The target is an archaeal ubiquinone biosynthesis O-methyltransferase.

Target sequence: MVLQNGWPKYWERAEQGGNYYGKHGANSDLEINILNITKKDILLDIGCANGAILTDIRKKTGAIGYGIDISPIPLKLNKDKKLKLKVADMEKTGYPGNTFTKVISRGVFEHTPRTEKVFLELNRIMKRGGLAFITVPNKISFFHLTKNFKMIIRTWDLGYERSFSKKEIDVVLKKTGFKLERYYIIPHSQVSNIFNWGDNQLNKINKNYFGFFIYFTARKIKDVA

Starting minibinder sequence: MTREQEAKQIVELYLKTQYGIDDYSELKLKSKKRLGPTKKEYIFTFKGNNITAIQERTPEQED

A model of the two together, with the target as the first chain:
């Protein structure tokens, strides 16, 4: 997973021996199950970091994975030479059309103002009938949260935020040749008791953090331009 | 995999990515509630906290 607001510092610390997501491996059971990944699949991880998820999938299924990341630093941390990783922009990957049957992306799509362009590139490189599993962790900084706090709380209490986010995703997917199939939203609110027994660094996380996390699958149903 | 098991795995991913939690032995289903034809609400407990997951599927994905 990749953090929204700390990319350069996060990877600088990782390159210097600091902690990072996937340093000690990853668990891909969810991705395998929700996408029904088998060794017959051609898999792409957008925002692959050091490839930890791809390695776990390869070990469990035999599927050989491709991965892109905009930063070269996390790719240098990759220890699995059977993966096919490269530096690339998700708006223009350089892959041939109709290549991938399955796509995963954790925490990347919210970083681009050109979401539609990203899904057009995804449509181009995916085979028809291919399936993508996308997670959008909406980690709102304390400064950003206080600026939007009243709107988020009002829409959350009325359930409006959940409907708006799904409709927005559905519109983009339809424009780009995809169909939304599965959708989850986890409202994130003040959860003080979790902070008391997790990792000690979680105890430093501010109680005033609010947001939501979206997980969805999208199936390519037609070619577009 | 059942809709409930899938919802639990989504919550596990949330706990891992937000809090660095890897031990889910205390993650338990508290309730599930149909909110509409394709929409369900799951509430889990984890160490005294409620975690809500709202699940939606297309009609073709209902099973």
């Amino acid at each position: 997973m990749v953090l929204q607001n700390g990319w350069p510092k996060y990877w600088e610390r990782a390159e210097q021996g600091g902690n990072y997501y996937g340093k000690h491996g990853a668990n891909s059971d969810l991705e395998i199950n929700i996408l029904n990944i088998t060794k017959k699949d051609i898999l792409l991880d957008i925002g692959c970091a050091n490839g930890a998820i791809l390695t776990d999938i390869r070990k469990k299924t035999g599927a050989i994975g491709y991965g892109i990341d905009i930063s070269p630093i996390p790719l240098k941390l990759n220890k699995d030479k059977k993966l096919k990783l490269k530096v690339a922009d998700m708006e223009k990957t350089g892959y041939p059309g109709n290549t991938f049957t399955k796509v995963i992306s954790r925490g990347v799509f919210e970083h681009t103002p050109r979401t539609e362009k990203v899904f057009l590139e995804l449509n181009r490189i995916m085979k028809r009938g291919g399936l993508a599993f996308i997670t959008v962790p909406n980690k709102i900084s304390f400064f950003h949260l206080t600026k939007n706090f009243k709107m988020i709380i009002r829409t959350w209490d009325l359930g409006y935020e959940r409907s708006f986010s799904k409709k927005e995703i559905d519109v983009v997917l339809k424009k780009t040749g995809f169909k939304l199939e599965r959708y989850y939203i986890i409202p994130h609110s003040q959860v003080s008791n979790i902070f008391n027994w997790g990792d000690n660094q979680l105890n430093k996380i501010n109680k005033n953090y609010f947001g939501f996390f979206i997980y969805f699958t999208a199936r390519k149903i037609k070619d577009v331009a | 995999m059942t809709r409930e098991q899938e919802a639990k795995q989504i919550v596990e991913l949330y706990l891992k990515t937000q809090y660095g939690i890897d031990d889910y032995s205390e993650l338990k289903l508290k309730s599930k509630k149909r909110l509409g034809p394709t929409k369900k609400e799951y509430i889990f407990t984890f160490k005294g906290n409620n975690i809500t997951a709202i699940q939606e599927r297309t009609p073709e994905q209902e099973d």

All structures are computed, and the effects on binding are estimates drawn from them, not experimental measurements.

E6L: a better binder, by prediction. In the starting design, Glu6 of the binder's helix forms a salt bridge with target Arg182 and a hydrogen bond to Tyr184, and lies against both and Ile34. Leucine gives up these polar links and settles against target Asn33 and Ile34, while binder Glu60 loses its salt bridge to target Lys179. A nonpolar side chain beside Ile34 may be worth more than polar pairings that compete with water. This mutant becomes the parent.

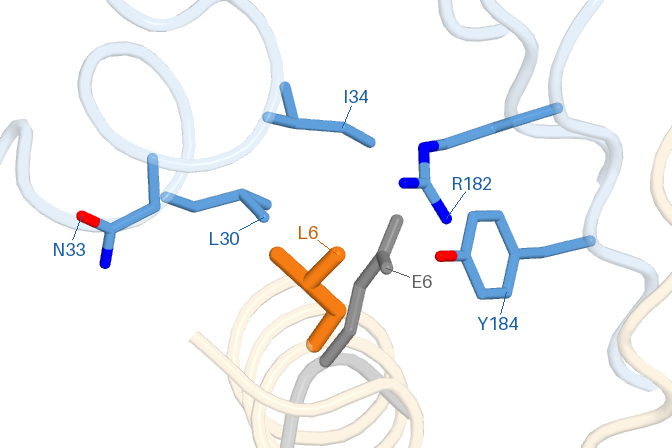
E6L with target Leu30, Asn33, Ile34, Arg182 and Tyr184, showing the old side chain in gray, the new one in orange and target residues in blue. Only one of the repeated predictions is pictured each time, with dashes for its possible hydrogen bonds; only those that persist from model to model count as bonds in the text.

Swapped into the parent, L13A/E60D/Q61E is predicted to impair binding. Binder Leu13 rests on target Leu30 and Tyr215, which alanine scarcely reaches, and binder Lys16 parts from target Tyr21. Binder loop positions 60 and 61 have little or no contact before or after. Lost hydrophobic packing at position 13 is the likeliest cause, although the changes are not separated. The parent is kept.

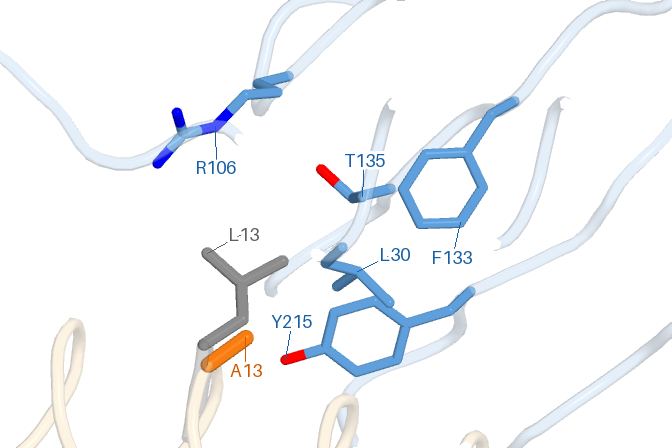
L13A with target Leu30, Arg106 and Tyr215.

Introduced alone, L13Q is a predicted setback for binding. Glutamine keeps the contact with target Leu30, reaches Arg106 and hydrogen-bonds to Glu31, but it leaves Tyr215. Binder Lys16 again loses target Tyr21. The new hydrogen bond apparently does not repay the removal of leucine from an aliphatic and aromatic surface, and Leu13 stays.

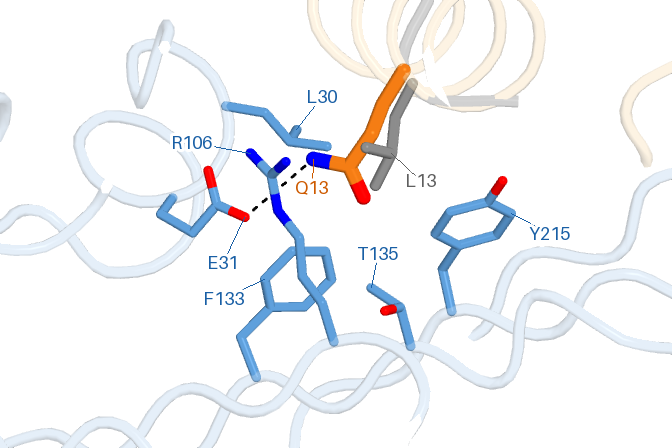
L13Q with target Leu30, Glu31, Arg106 and Tyr215.

Per the model, binding after I10L/I21D/Q55W falls far below that of the parent. In the parent, binder Ile10 sits among target Leu30, Phe133, Tyr184 and Tyr215, binder Ile21 meets target Phe195, and binder Gln55 hydrogen-bonds to target Tyr184. The mutant cannot be placed reliably, so its contacts are unknown. Altered branching in a hydrophobic cluster, a charge beside a phenyl ring and a bulky replacement for a hydrogen-bonding residue could each contribute. None is retained.

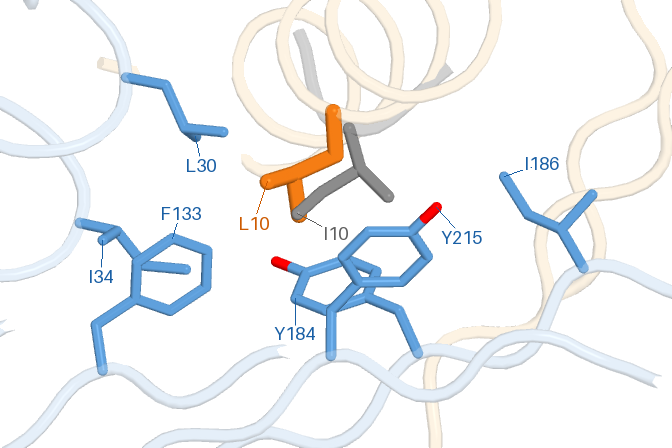
I10L, overlaid on the parent's pose, with target Leu30, Phe133, Tyr184 and Tyr215.

With T17I/I54F/E56K, computed binding comes out far weaker than for the parent. Ile54 and Glu56, in the binder's third strand, make backbone hydrogen bonds with target Ile185 and Tyr183 and lie against Arg162 and Lys166, respectively. Binder Thr17 only grazes target Arg106. No dependable arrangement emerges for the mutant, which is set aside. Lysine near target Lys166 may be repelled, and phenylalanine may crowd the paired strands, but neither effect is isolated.

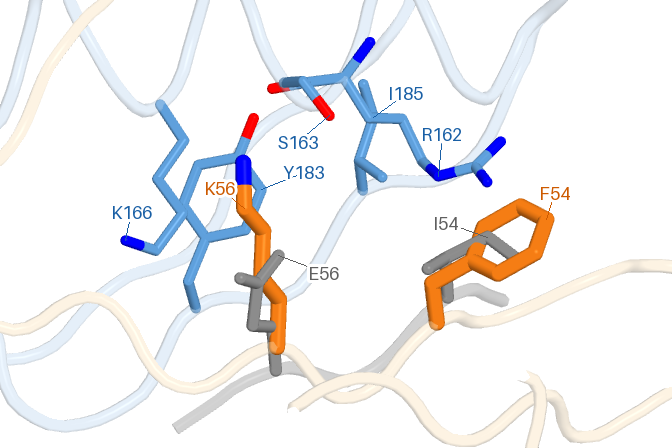
I54F and E56K, overlaid on the parent's pose, with target Arg162, Lys166, Tyr183 and Ile185.

The Y14L/I51F/T52M mutant, modelled with the target, is seemingly a much weaker binder. Tyr14 of the parent's helix contacts target Ile186 and Phe213 and hydrogen-bonds to His188, whereas binder Ile51 and Thr52 only brush the target strand around Ile186. The mutant's position on the target is uncertain. Leucine lacks both the ring and the hydroxyl of tyrosine, a plausible cost, though the larger strand residues might also fit poorly. The parent stands.

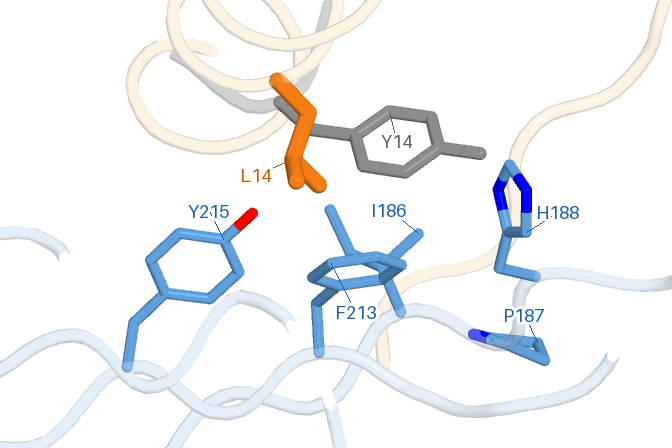
Y14L, overlaid on the parent's pose, with target Ile186, His188 and Phe213.

L35Q/I54D/E60I: a worse binder in the prediction. Binder Asp54 keeps the backbone hydrogen bond to target Ile185 but trades isoleucine's packing against Arg162 and Ile185 for a salt bridge with Arg162. Binder position 35 loses its faint contact with that arginine. In the binder's tail, Ile60 meets target Asp170, while Thr58 releases target Lys179 and Leu180. The salt bridge seems not to cover these combined losses, and the changes are dropped.

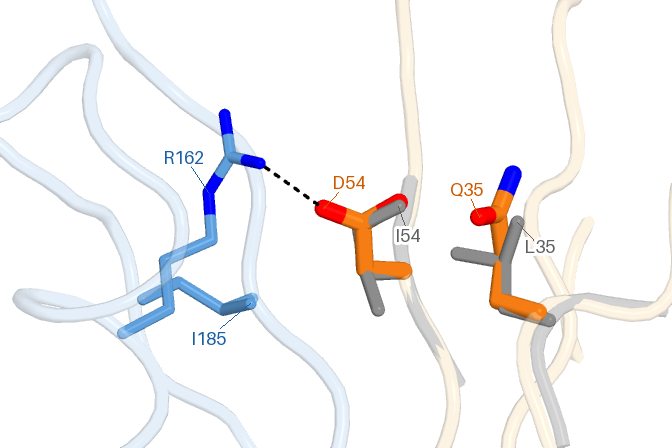
I54D and L35Q with target Arg162 and Ile185.

Placed in the parent by itself, the Q55W change impairs predicted binding. Tryptophan still lies against target Tyr184 but lacks the hydrogen bond made by binder Gln55, which suggests that this site prefers a polar partner to a large ring. An added contact between binder Ile10 and target Ile186 does not compensate. The loss is smaller than for I10L/I21D/Q55W, implying that the other changes added to the cost there. Tryptophan is not adopted.

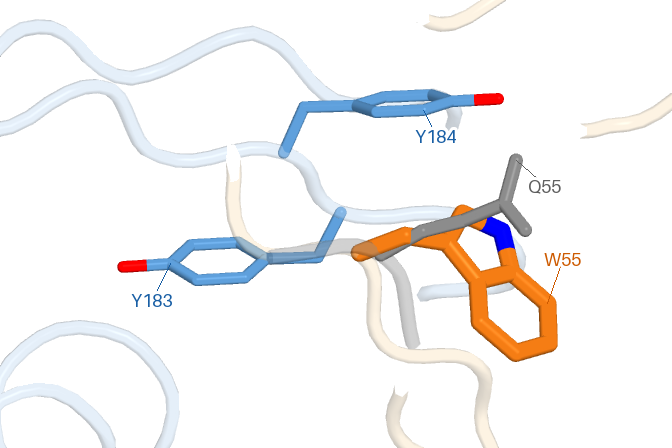
Q55W with target Tyr183 and Tyr184.

Introduced into this binder, A7K is a severe setback for modelled binding. Ala7, in the binder's helix, makes only glancing contact with target Tyr184. Lysine presses against that ring, while binder Gln55 loses its hydrogen bond to it and binder Thr58 loses target Lys179 and Leu180. A long, charged side chain probably crowds a space suited to a methyl group and disturbs the nearby strand. Ala7 remains.

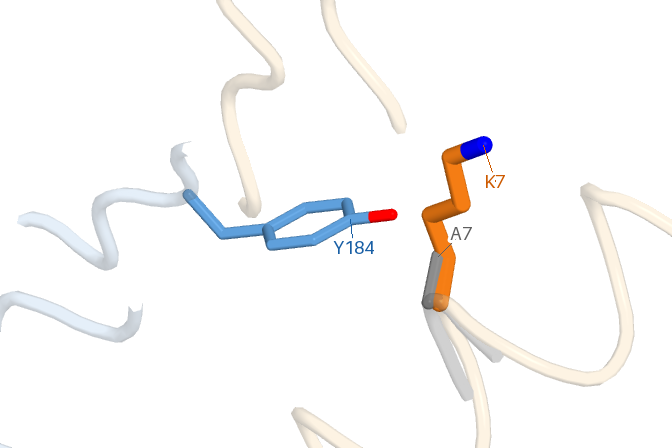
A7K with target Tyr184.

Per the model, binding after Q18A moves upward relative to the parent. Glutamine and alanine at this binder helix position both contact target Phe213, and the only difference elsewhere is that binder Lys16 leaves target Tyr21. The contacts do not explain the gain. Alanine's preference for helices, or the removal of a polar amide from beside an aromatic ring, may be responsible. The new parent carries E6L/Q18A.

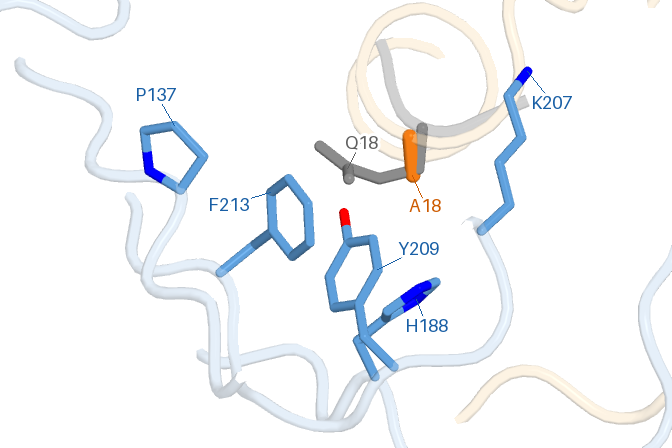
Q18A with target His188, Tyr209 and Phe213.

With L6Y, binding is expected to be weaker than for the parent. Tyrosine preserves leucine's contacts with target Asn33 and Ile34, adds Arg182 and hydrogen-bonds to the Asn33 backbone. Binder Lys47 also gains target Trp197. However, binder Thr58 loses its contact with target Lys179 and its backbone hydrogen bond with Glu181, so accommodating the ring may loosen the end of the strand pairing. Leu6 is kept.

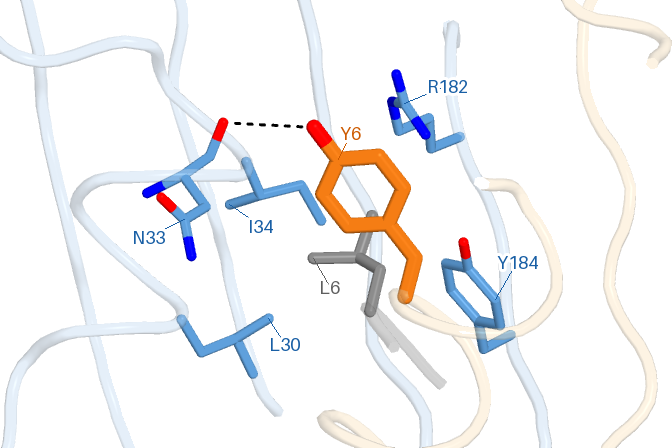
L6Y with target Asn33, Ile34 and Arg182.

The Y19L mutant, modelled in complex with the target, appears to bind more weakly. Tyr19 of the binder's helix lies against target His188, Ile194 and Phe195. Leucine holds the latter two and picks up Leu202, but no longer meets His188. The site seems to reward an aromatic ring that reaches the histidine more than hydrophobic character alone, and Tyr19 stays.

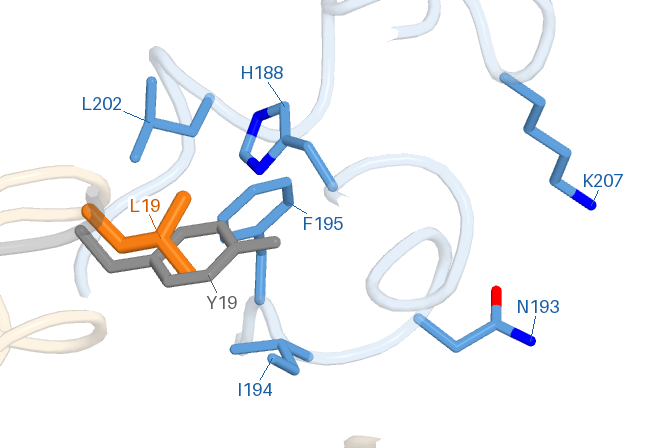
Y19L with target His188, Ile194, Phe195 and Leu202.

F46Y/Q55E/T58A: a better binder, as computed. Position 46, in the binder's second strand, shifts from target Ile194 to Phe195. Binder Glu55 hydrogen-bonds to target Tyr184, which Gln55 merely rests against in this parent. Binder Ala58 gives up threonine's contacts with target Lys179 and Leu180, but keeps the backbone hydrogen bond with Glu181 and packs against that residue. A carboxylate is a good acceptor for a tyrosine hydroxyl, yet this mutant alone cannot assign the credit. All three changes pass into the parent.

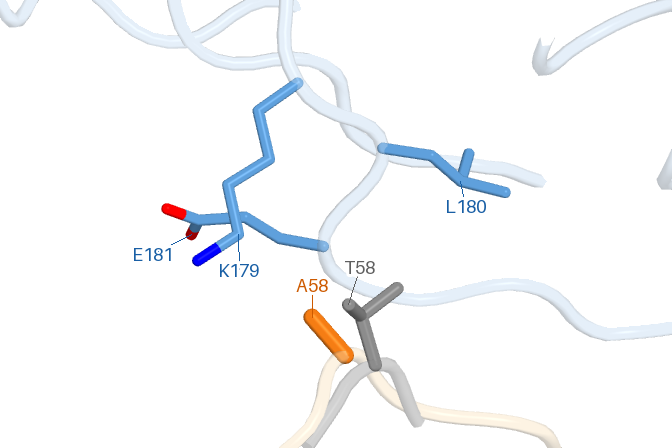
T58A with target Lys179, Leu180 and Glu181.

Swapped into the parent, Y46F/E55Q/R57Y reduces predicted binding. Binder Phe46 still meets target Phe195, and binder Gln55 here keeps the hydrogen bond to target Tyr184. Replacing binder Arg57 removes a positive charge near target Arg182, but tyrosine only skims Glu181 and Arg182. The contacts offer no clear explanation. The amide may be a poorer acceptor than the carboxylate, or tyrosine may be ill suited to position 57. The parent is unchanged.

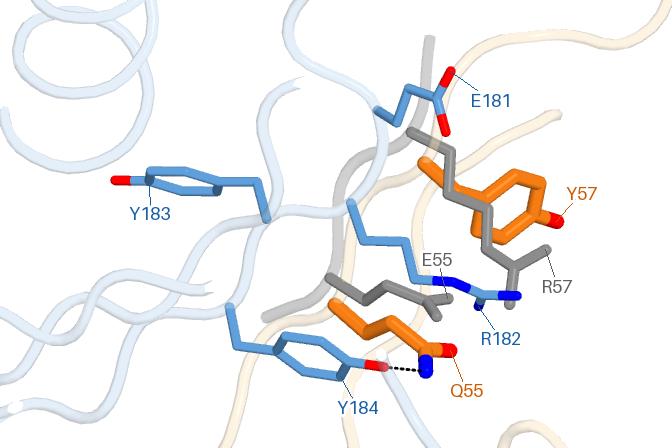
E55Q and R57Y with target Glu181, Arg182 and Tyr184.

Introduced alone, the reversion A58T is about neutral for predicted binding. Threonine in this binder loop regains target Lys179 and the hydrogen bond to the Leu180 backbone, while giving up alanine's packing against Glu181. Both residues make the backbone hydrogen bond with target Glu181, which may matter more than either side chain. T58A is thus unlikely to explain the earlier gain by itself. The parent keeps Ala58.

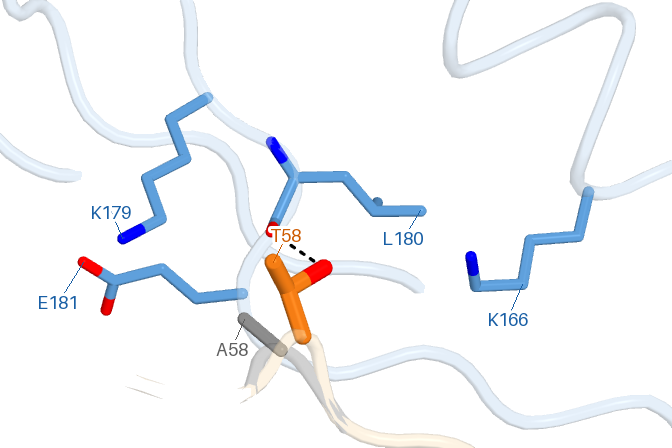
A58T with target Lys179, Leu180 and Glu181.

Per the model, binding after E55F moves downward. Phenylalanine lies against target Arg182 and Tyr184 but cannot form glutamate's hydrogen bond to the tyrosine. Binder Tyr46 gains target Trp197, and binder Arg57 is no longer close to target Arg182, yet neither offsets the loss. As with tryptophan, an aromatic ring seems a poor substitute for a hydrogen-bond acceptor here. Glu55 is retained.

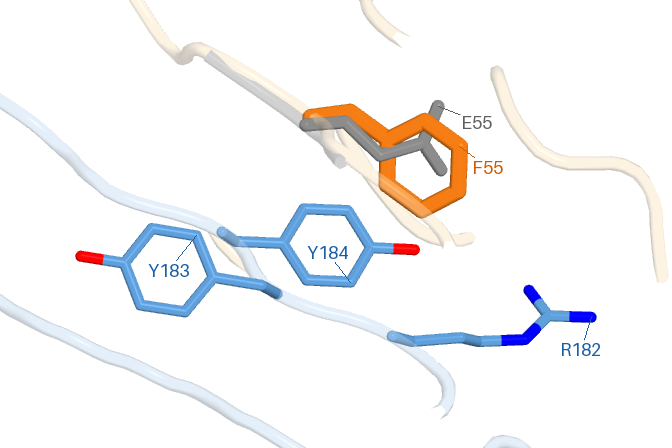
E55F with target Arg182, Tyr183 and Tyr184.

With Y46F, computed binding comes out about equal to that of the parent. Either ring contacts target Phe195, so the hydroxyl of binder Tyr46 appears dispensable, although the parent keeps it. Since reverting position 46 or 58 alone has little effect, Q55E is the most plausible source of the gain from F46Y/Q55E/T58A, by elimination rather than direct test.

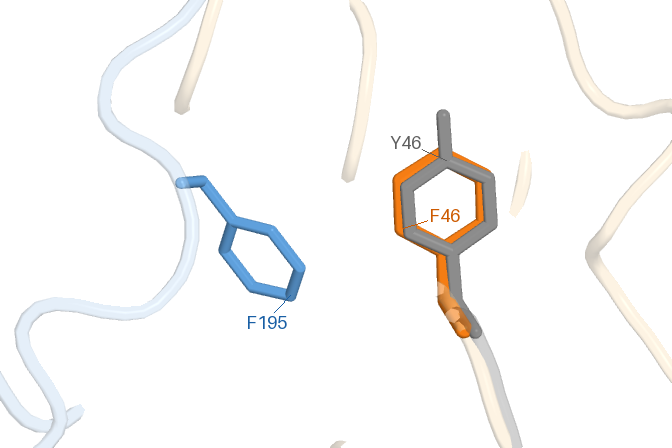
Y46F with target Phe195.

The best design overall carries E6L/Q18A/F46Y/Q55E/T58A. It is predicted to bind far better than the starting design, and its interface is modelled with confidence.

Final sequence: MTREQLAKQIVELYLKTAYGIDDYSELKLKSKKRLGPTKKEYIFTYKGNNITAIEERAPEQED

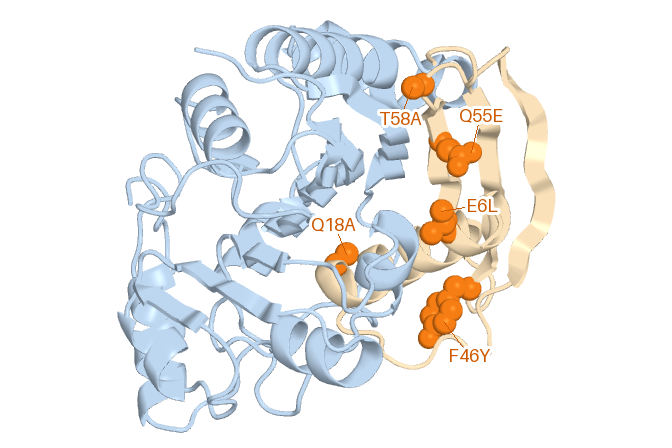
The final complex, with the target in pale blue, the binder in pale orange and the side chains that differ from the start as orange spheres.

The predictions favor a binder that presents a largely nonpolar helix face and pairs a strand with the target's own. On the helix, Leu6 suits target Asn33 and Ile34, while binder Ile10 and Leu13 cover the patch around target Leu30 and Tyr215. Tyrosines at binder positions 14 and 19 reach target His188 and nearby hydrophobic residues, with the evidence more direct for position 19. Alanine is preferred to lysine at position 7 and to glutamine at position 18.

Along the strand and adjoining loop, binder positions 54, 56 and 58 make backbone hydrogen bonds with target Ile185, Tyr183 and Glu181. The favored side chains are isoleucine at 54, an acceptor for target Tyr184 at 55, probably best supplied by glutamate, and glutamate at 56 beside target Lys166, though positions 54 and 56 are varied only alongside others. Position 58 accepts alanine or threonine, and position 46 phenylalanine or tyrosine. The models argue against a small or polar residue at 13, lysine at 7, leucine at 19, and aromatic rings at 6 or 55. They also caution against adding a salt bridge or hydrogen bond at the expense of hydrophobic packing or backbone pairing.